Scientist: The site on large ribosomal subunit protein uL18 is lined with arginines and lysines, mixed with small polar residues, a histidine and an aspartate. How does a binder compete with water for such a charged surface? Ours is a 66-residue minibinder.

The target sequence is: MNRLPFRRRREGKTDYRKRLALLKSGRPRVVVRKSNKNIRVQFAVYDVTGDKIVTSAIGSELKKYGWDYSLSNTPAAYLTGLLAGKKALKKGIKEGVLDIGLYTPRKGARIFAALKGVVDAGIEVPYGEEIVPSEDRLYGKHISEEVAEKVEEIKGKIEEEYE

The starting binder is: QYENLSREELRRRFERAYALYRDVLLSDFGPNLSKEALFELIFKNEDAREDFFETVEDADEEAARQ

Here is the predicted structure of the unmutated complex.
């Protein structure tokens, strides 16, 4: 279940100090998690019984828009964040704070590609612009022109579906 | 952060990563790429090189959990 048993059950999946600060903000948390096979973006709010997930998107949902590539590369992360952000807007969520748990924040990492997708959807999230990947990298131009064209196509489909 | 690697140093890291994680790498960059085409892509393109190393780091972490 947890990545490292050393953290013990009583600490859970995240650093309690970071979690407490995020909860004190009072804003929904934008929870980003990744693996080699998928990306998940969730909007969570505090509830007395634990976190309540208001909405979410997972990379495999991109298949229904025609995404035939990796579900966990940089463009997939961007599109998943975009989808999650659009879902969140539809539910009345207009802002949030990023929660990457125990991931080390590295400049240009694909968790920040997902964040950029959430922001491009219209959700207000504080972030440093220097930490997100370049637009060319978000669209997968470094992979191929075909991938970049598909990213634009799917972004358009998502935007049409949600306004 | 890998922009200073020589072609030789990158080749060594690439050979290790390809031997371990070929399928993941081809999924990320194109399932029909030859090994050498993938190497040339990551050597010539800084964005591809950064994605390559992130994929390798993630794969190493996932393998360590198992």
């Amino acid at each position: 279940m947890n990545r490292l048993p050393f953290r013990r059950r009583r600490e859970g999946k995240t650093d309690y100090r970071k979690r407490l600060a995020l909860l004190k903000s009072g804003r929904p948390r934008v929870v980003v998690r990744k693996s080699n096979k998928n990306i998940r973006v969730q909007f969570a709010v505090y509830d007395v019984t634990g976190d309540k997930i208001v909405t979410s998107a997972i990379g495999s949902e991109l298949k229904k828009y025609g995404w035939d590539y990796s579900l966990s590369n940089t463009p997939a992360a961007y599109l998943t964040g975009l989808l999650a952000g659009k879902k969140a807007l539809k539910k009345g969520i207009k802002e949030g704070v990023l929660d990457i748990g125990l991931y080390t924040p590295r400049k240009g990492a694909r968790i920040f590609a997902a964040l950029k997708g959430v922001v491009d959807a219209g959700i207000e999230v504080p972030y440093g612009e220097e930490i997100v990947p370049s637009e060319d990298r978000l669209y997968g131009k470094h992979i191929s022109e075909e991938v970049a064209e598909k990213v634009e196509e799917i972004k358009g489909k998502i935007e049409e579906e949600y306004e | 952060q890998y922009e200073n690697l020589s072609r030789e140093e990158l080749r060594r890291r690439f050979e290790r990563a390809y031997a371990l994680y070929r399928d993941v790498l081809l999924s990320d960059f194109g399932p029909n790429l030859s090994k050498e085409a993938l190497f040339e892509l990551i050597f010539k393109n800084e964005d591809a090189r950064e994605d390559f190393f992130e994929t390798v780091e993630d794969a190493d972490e996932e393998a360590a959990r198992q």

Colleague: It starts by offering acids, mostly from its third helix. Binder Asp51, Glu54, Glu57 and Asp58 between them pair with target Lys34, Arg106, Arg110 and Arg137, while Asp28 on the first helix reaches target Ser70, Asn73 and Arg110. All structures and binding effects here are computed, not measured.

Scientist: Binder Ala48, on the third helix, rests against target His142. What happens with isoleucine in its place?

Colleague: The mutant ranks lower than the starting design, which remains the incumbent, our best so far. It has no reliable modelled placement on the target. A branched side chain may be too bulky beside the histidine.

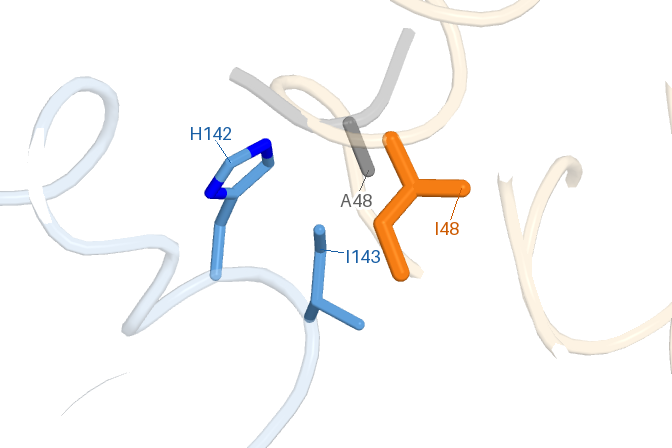
Isoleucine in place of Ala48 near target His142 and Ile143, with the old side chain gray, the new one orange and target residues blue. The close-ups each come from a single predicted structure, whose polar contacts are dashed; the text counts only contacts that most of the models share.

Scientist: Further along that helix, Glu57 forms a salt bridge with target Arg106. What about tyrosine in place of Glu57?

Colleague: Predicted binding is improved, and this becomes the incumbent. Tyrosine lies against Arg106, and an aromatic face may suit the flat, charged end of arginine. Contacts shift elsewhere too. Binder Val24 meets target Asn36, Glu54 loses its salt bridge to target Lys34, and Asp47 hydrogen-bonds to target Ser134 while sitting near the like charge of target Asp136.

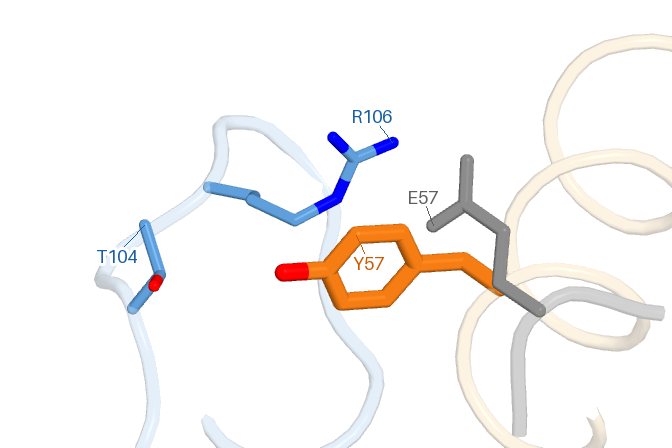
Tyrosine in place of Glu57, with target Thr104 and Arg106.

Scientist: Near the helix's end, binder Glu62 touches target Ser35 and Asn36 and hydrogen-bonds to the Asn36 backbone. How does threonine in place of Glu62 fare?

Colleague: It scores far below the incumbent, and the complex is too uncertain to read contacts from. Threonine is probably too short to reach that backbone, and its branching is less favorable in a helix.

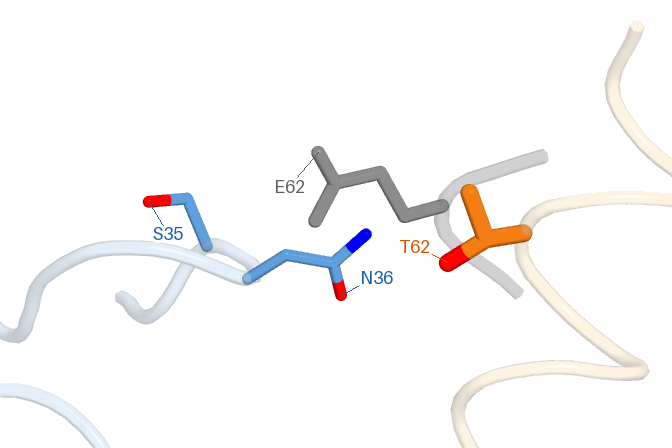
Threonine in place of Glu62, with target Ser35 and Asn36.

Scientist: Binder Asp47, early in the third helix, leans on target Arg137 and His142, bonds to Ser134 and lies near Asp136. Suppose we have asparagine in place of Asp47?

Colleague: That ranks higher, so the incumbent now carries Asn47 and Tyr57. Asparagine keeps the contacts with Ser134, Arg137 and His142 and adds a hydrogen bond to Asp136. The likely benefit is that a neutral amide of similar shape removes the repulsion between neighboring acids.

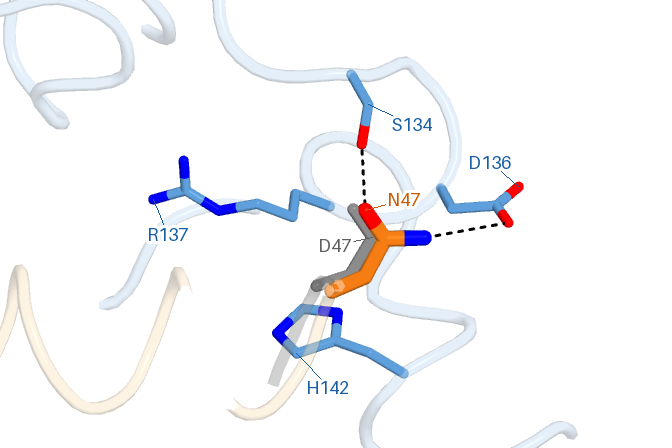
Asparagine in place of Asp47, with target Ser134, Asp136, Arg137 and His142.

Scientist: What about asparagine in place of Glu62, the binder residue that bonds to the target's Asn36 backbone?

Colleague: Predicted binding is reduced. Asn62 touches and hydrogen-bonds to Asn36, but the backbone bond and the Ser35 contact are gone. Glutamate's extra length, its charge, or both seem to matter.

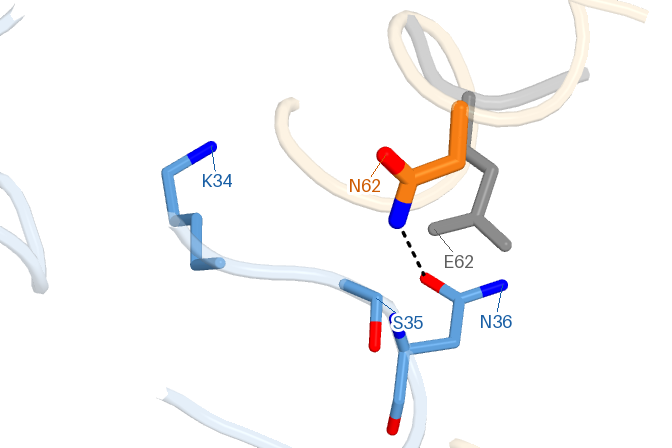
Asparagine in place of Glu62, with target Lys34, Ser35 and Asn36.

Scientist: Binder Asn47 bonds to target Ser134 and Asp136 and rests against Arg137 and His142. What does glycine in place of Asn47 do?

Colleague: The mutant ranks about level with the incumbent, so Asn47 stays. Glycine only grazes Arg137 and His142, while binder Asn45 settles against His142. Since the hydrogen bonds are dispensable, asparagine's earlier gain probably came mainly from removing the negative charge.

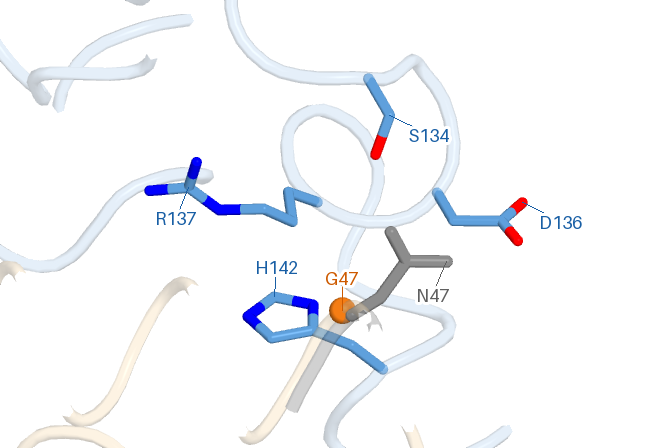
Glycine in place of Asn47, with target Ser134, Asp136, Arg137 and His142.

Scientist: And glutamine in place of Ala48, where the binder's methyl group meets target His142?

Colleague: It ranks far lower, with no dependable binding arrangement. A polar replacement and a hydrophobic one have now both lost ground, which suggests that space is the constraint.

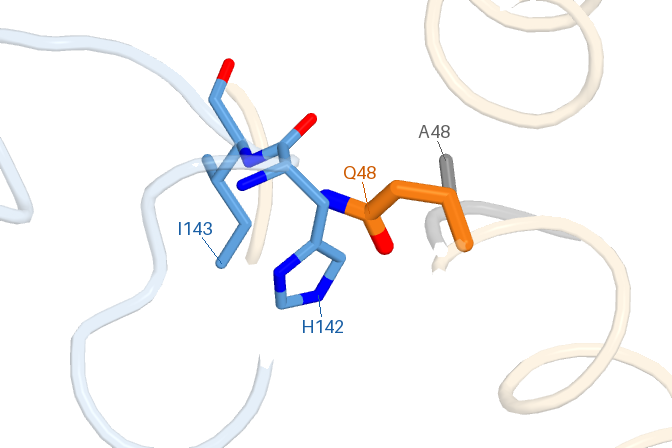
Glutamine in place of Ala48, laid onto the earlier design's pose, with target His142 and Ile143.

Scientist: Binder Tyr57 lies against target Arg106. What if we go back to glutamate in place of Tyr57, keeping Asn47?

Colleague: That scores below the incumbent. Glutamate touches Arg106 and restores the salt bridge, and binder Glu54 pairs with target Lys34 again. However, binder Val24 leaves target Asn36, and Asn47 loses its bond to target Ser134. Tyrosine is favored in both backgrounds, perhaps partly for how it seats the rest of the binder.

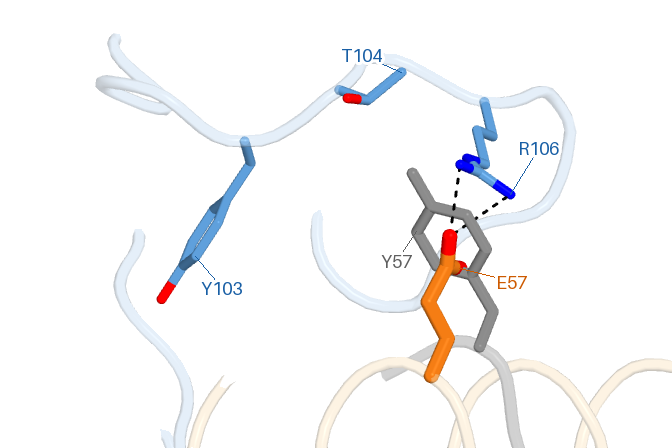
Glutamate in place of Tyr57, with target Tyr103, Thr104 and Arg106.

Scientist: Binder Asp51, in the third helix, hydrogen-bonds to target Thr74 and His142 and forms a salt bridge with Arg137. How does asparagine in place of Asp51 compare?

Colleague: Predicted binding is sharply reduced. Asn51 hydrogen-bonds to Thr74, Arg137 and His142, but the salt bridge disappears, and binder Asp28 loses its bond to target Ser70. New contacts from binder Tyr2 and Phe29 do not compensate. Unlike position 47, this one appears to need its charge.

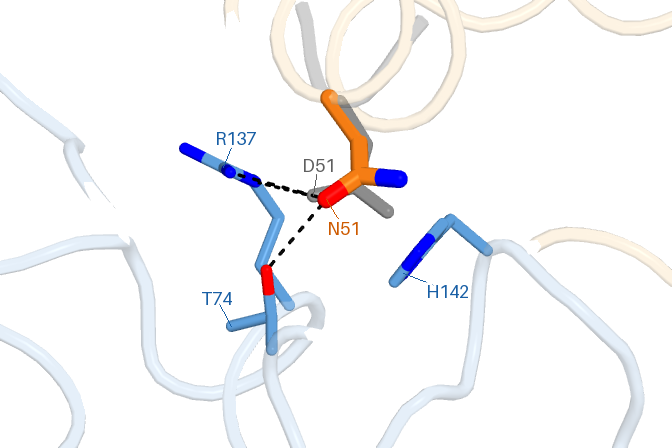
Asparagine in place of Asp51, with target Thr74, Arg137 and His142.

Scientist: A turn further on, binder Glu54 now pairs with target Arg106 and sits against Gly108 and Ala109. What about lysine in place of Glu54?

Colleague: The mutant falls far below the incumbent, and its position on the target is unresolved. The mutation removes a salt bridge and points a positive charge at a positive loop, so repulsion is the likely cause.

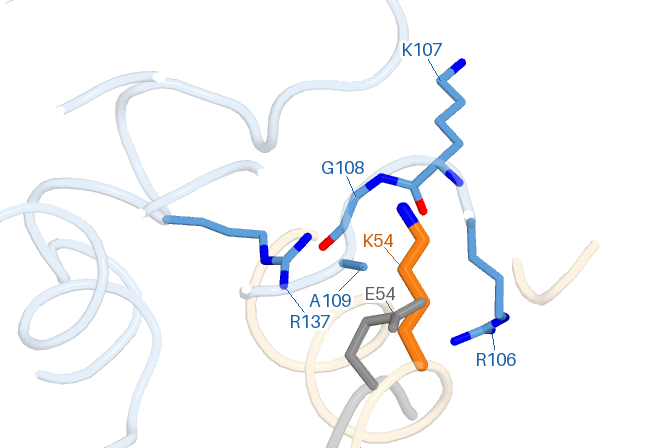
Lysine in place of Glu54, laid onto the earlier design's pose, with target Arg106, Lys107, Gly108, Ala109 and Arg137.

Scientist: And arginine in place of Glu54, at that same contact with the target's Arg106 loop?

Colleague: It also ranks far lower, without a trustworthy complex. Arginine offers more hydrogen-bonding groups than lysine, but their shared positive charge seems to dominate.

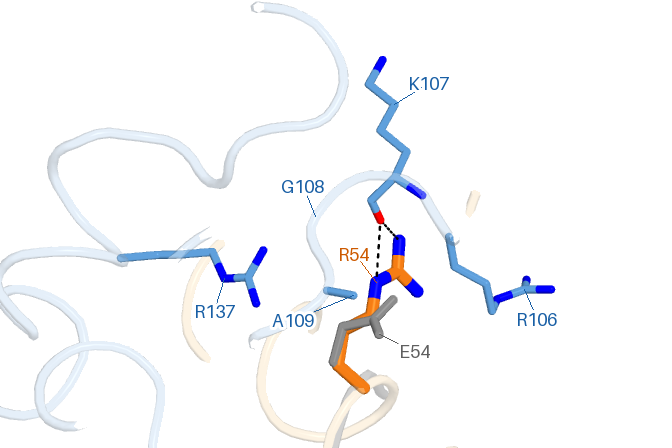
Arginine in place of Glu54, with target Arg106, Lys107, Gly108, Ala109 and Arg137.

Scientist: Binder Glu62 reaches target Ser35 and Asn36 with a long side chain. What happens with methionine in place of Glu62?

Colleague: Predicted binding is greatly reduced. Methionine only brushes target Lys34, Ser35 and Asn36. Binder Val24 also loses Asn36, and Asp58 loses a salt bridge with target Arg110. Together with threonine and asparagine, this suggests that the position needs both reach and a polar, perhaps acidic, tip.

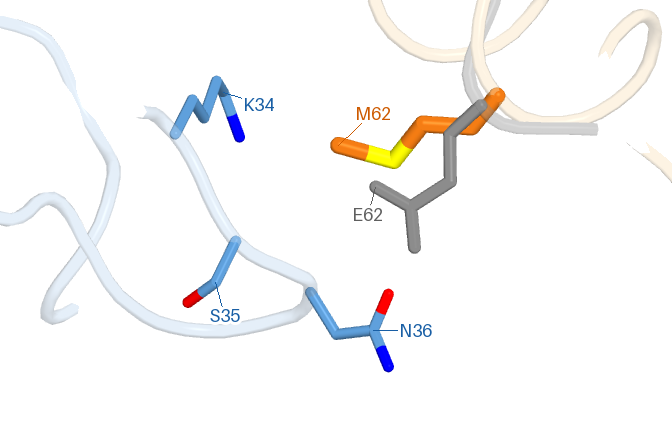
Methionine in place of Glu62, with target Lys34, Ser35 and Asn36.

Scientist: Nearby on the third helix, binder Ala59 makes only slight contact with target Asn36. How about asparagine in place of Ala59?

Colleague: That scores far below the incumbent. Asn59 does hydrogen-bond to Asn36, and binder Glu54 bonds to the backbone of target Arg110, but binder Asp28 loses its Ser70 bond and its close fit against Asn73 on the target. The larger residue may shift the binder, costing more than the new bonds return.

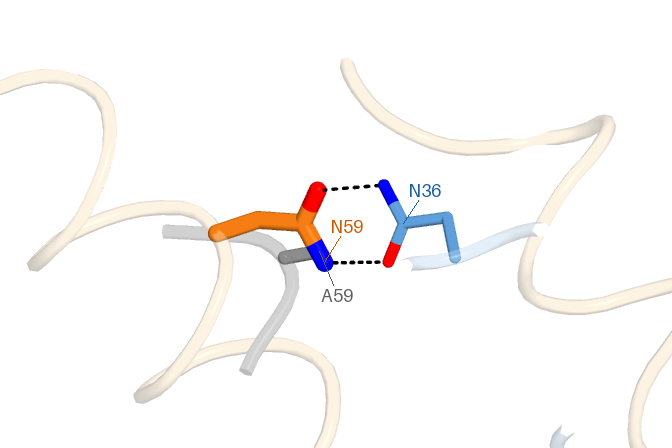
Asparagine in place of Ala59, with target Asn36.

Scientist: On the binder's second helix, Leu41 just grazes target His142. What does tyrosine in place of Leu41 give?

Colleague: A mutant that ranks far lower and has no well-defined place on the target. The ring might crowd the histidine or disturb the binder's own helix packing, but the contacts cannot tell us.

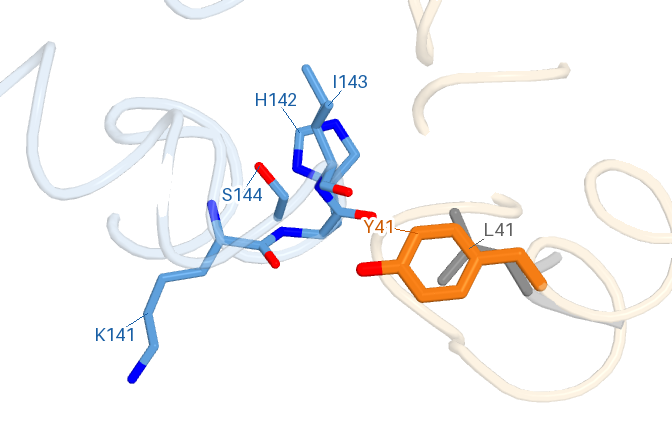
Tyrosine in place of Leu41, with target Lys141, His142, Ile143 and Ser144.

Scientist: And phenylalanine in place of Leu41, at that same light contact with target His142?

Colleague: It too scores far below the incumbent, with an uncertain placement. Dropping the hydroxyl is no remedy, so the bulky ring itself is the likelier problem.

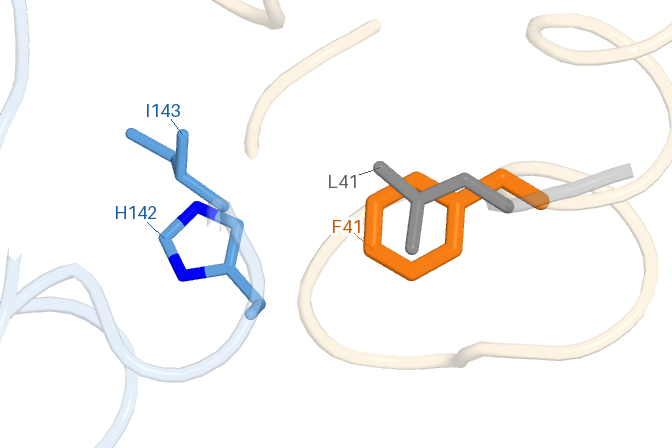
Phenylalanine in place of Leu41, with target His142 and Ile143.

Scientist: Binder Asn45, in the loop before the third helix, also sits at the fringe of target His142. What about threonine in place of Asn45?

Colleague: Predicted binding is much reduced. Threonine makes no consistent contact with the target. Losing so faint a touch hardly explains the drop, though asparagine may help shape the loop.

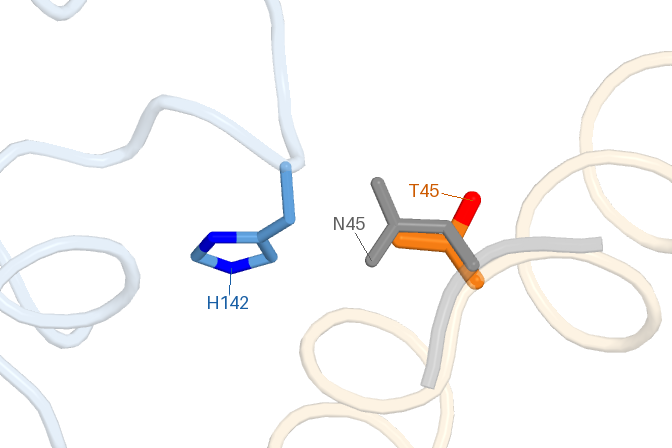
Threonine in place of Asn45, with target His142.

Scientist: Binder Asp51 bonds to target Thr74 and His142 and pairs with Arg137. How does glutamate in place of Asp51 fare?

Colleague: It ranks far higher and becomes the incumbent. Glu51 keeps those hydrogen bonds and the salt bridge, while adding a bond to the Thr74 backbone and a salt bridge to target Arg110. Binder Glu54 also comes to rest against Arg110. The extra methylene apparently lets the charge, which asparagine lacked, reach both arginines.

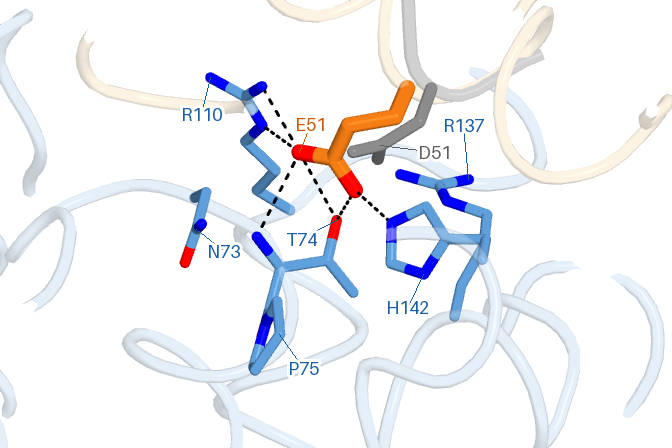
Glutamate in place of Asp51, with target Asn73, Thr74, Pro75, Arg110, Arg137 and His142.

Scientist: Which design is best overall?

Colleague: That one, carrying Asn47, Glu51 and Tyr57. It ranks far higher than the start, and its interface is predicted with confidence.

Its sequence is: QYENLSREELRRRFERAYALYRDVLLSDFGPNLSKEALFELIFKNENAREEFFETVYDADEEAARQ

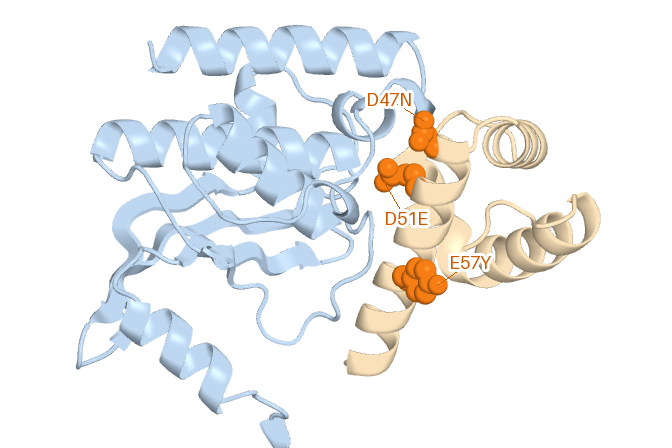
The whole final complex, with the target pale blue, the binder pale orange and side chains that differ from the start as orange spheres.

Scientist: So what does this target want from a binder?

Colleague: The predictions favor a helix with carefully placed acids. Binder position 51 does best with a long acid reaching target Thr74, Arg110, Arg137 and His142. Glu54 pairs with target Arg106, and Glu62 supplies a long polar link to the target's Asn36 backbone. Binder Val24, Asp28, Glu50, Thr55 and Asp58 complete the modelled interface, though no mutation tests them.

Acid is not favored everywhere. Position 57 prefers tyrosine against target Arg106, and position 47 prefers a neutral residue beside target Asp136. The predictions also favor keeping alanine at 48 and 59, leucine at 41 and asparagine at 45. They argue against positive charge at 54, neutralizing 51, short or nonpolar residues at 62, and added bulk beside target His142.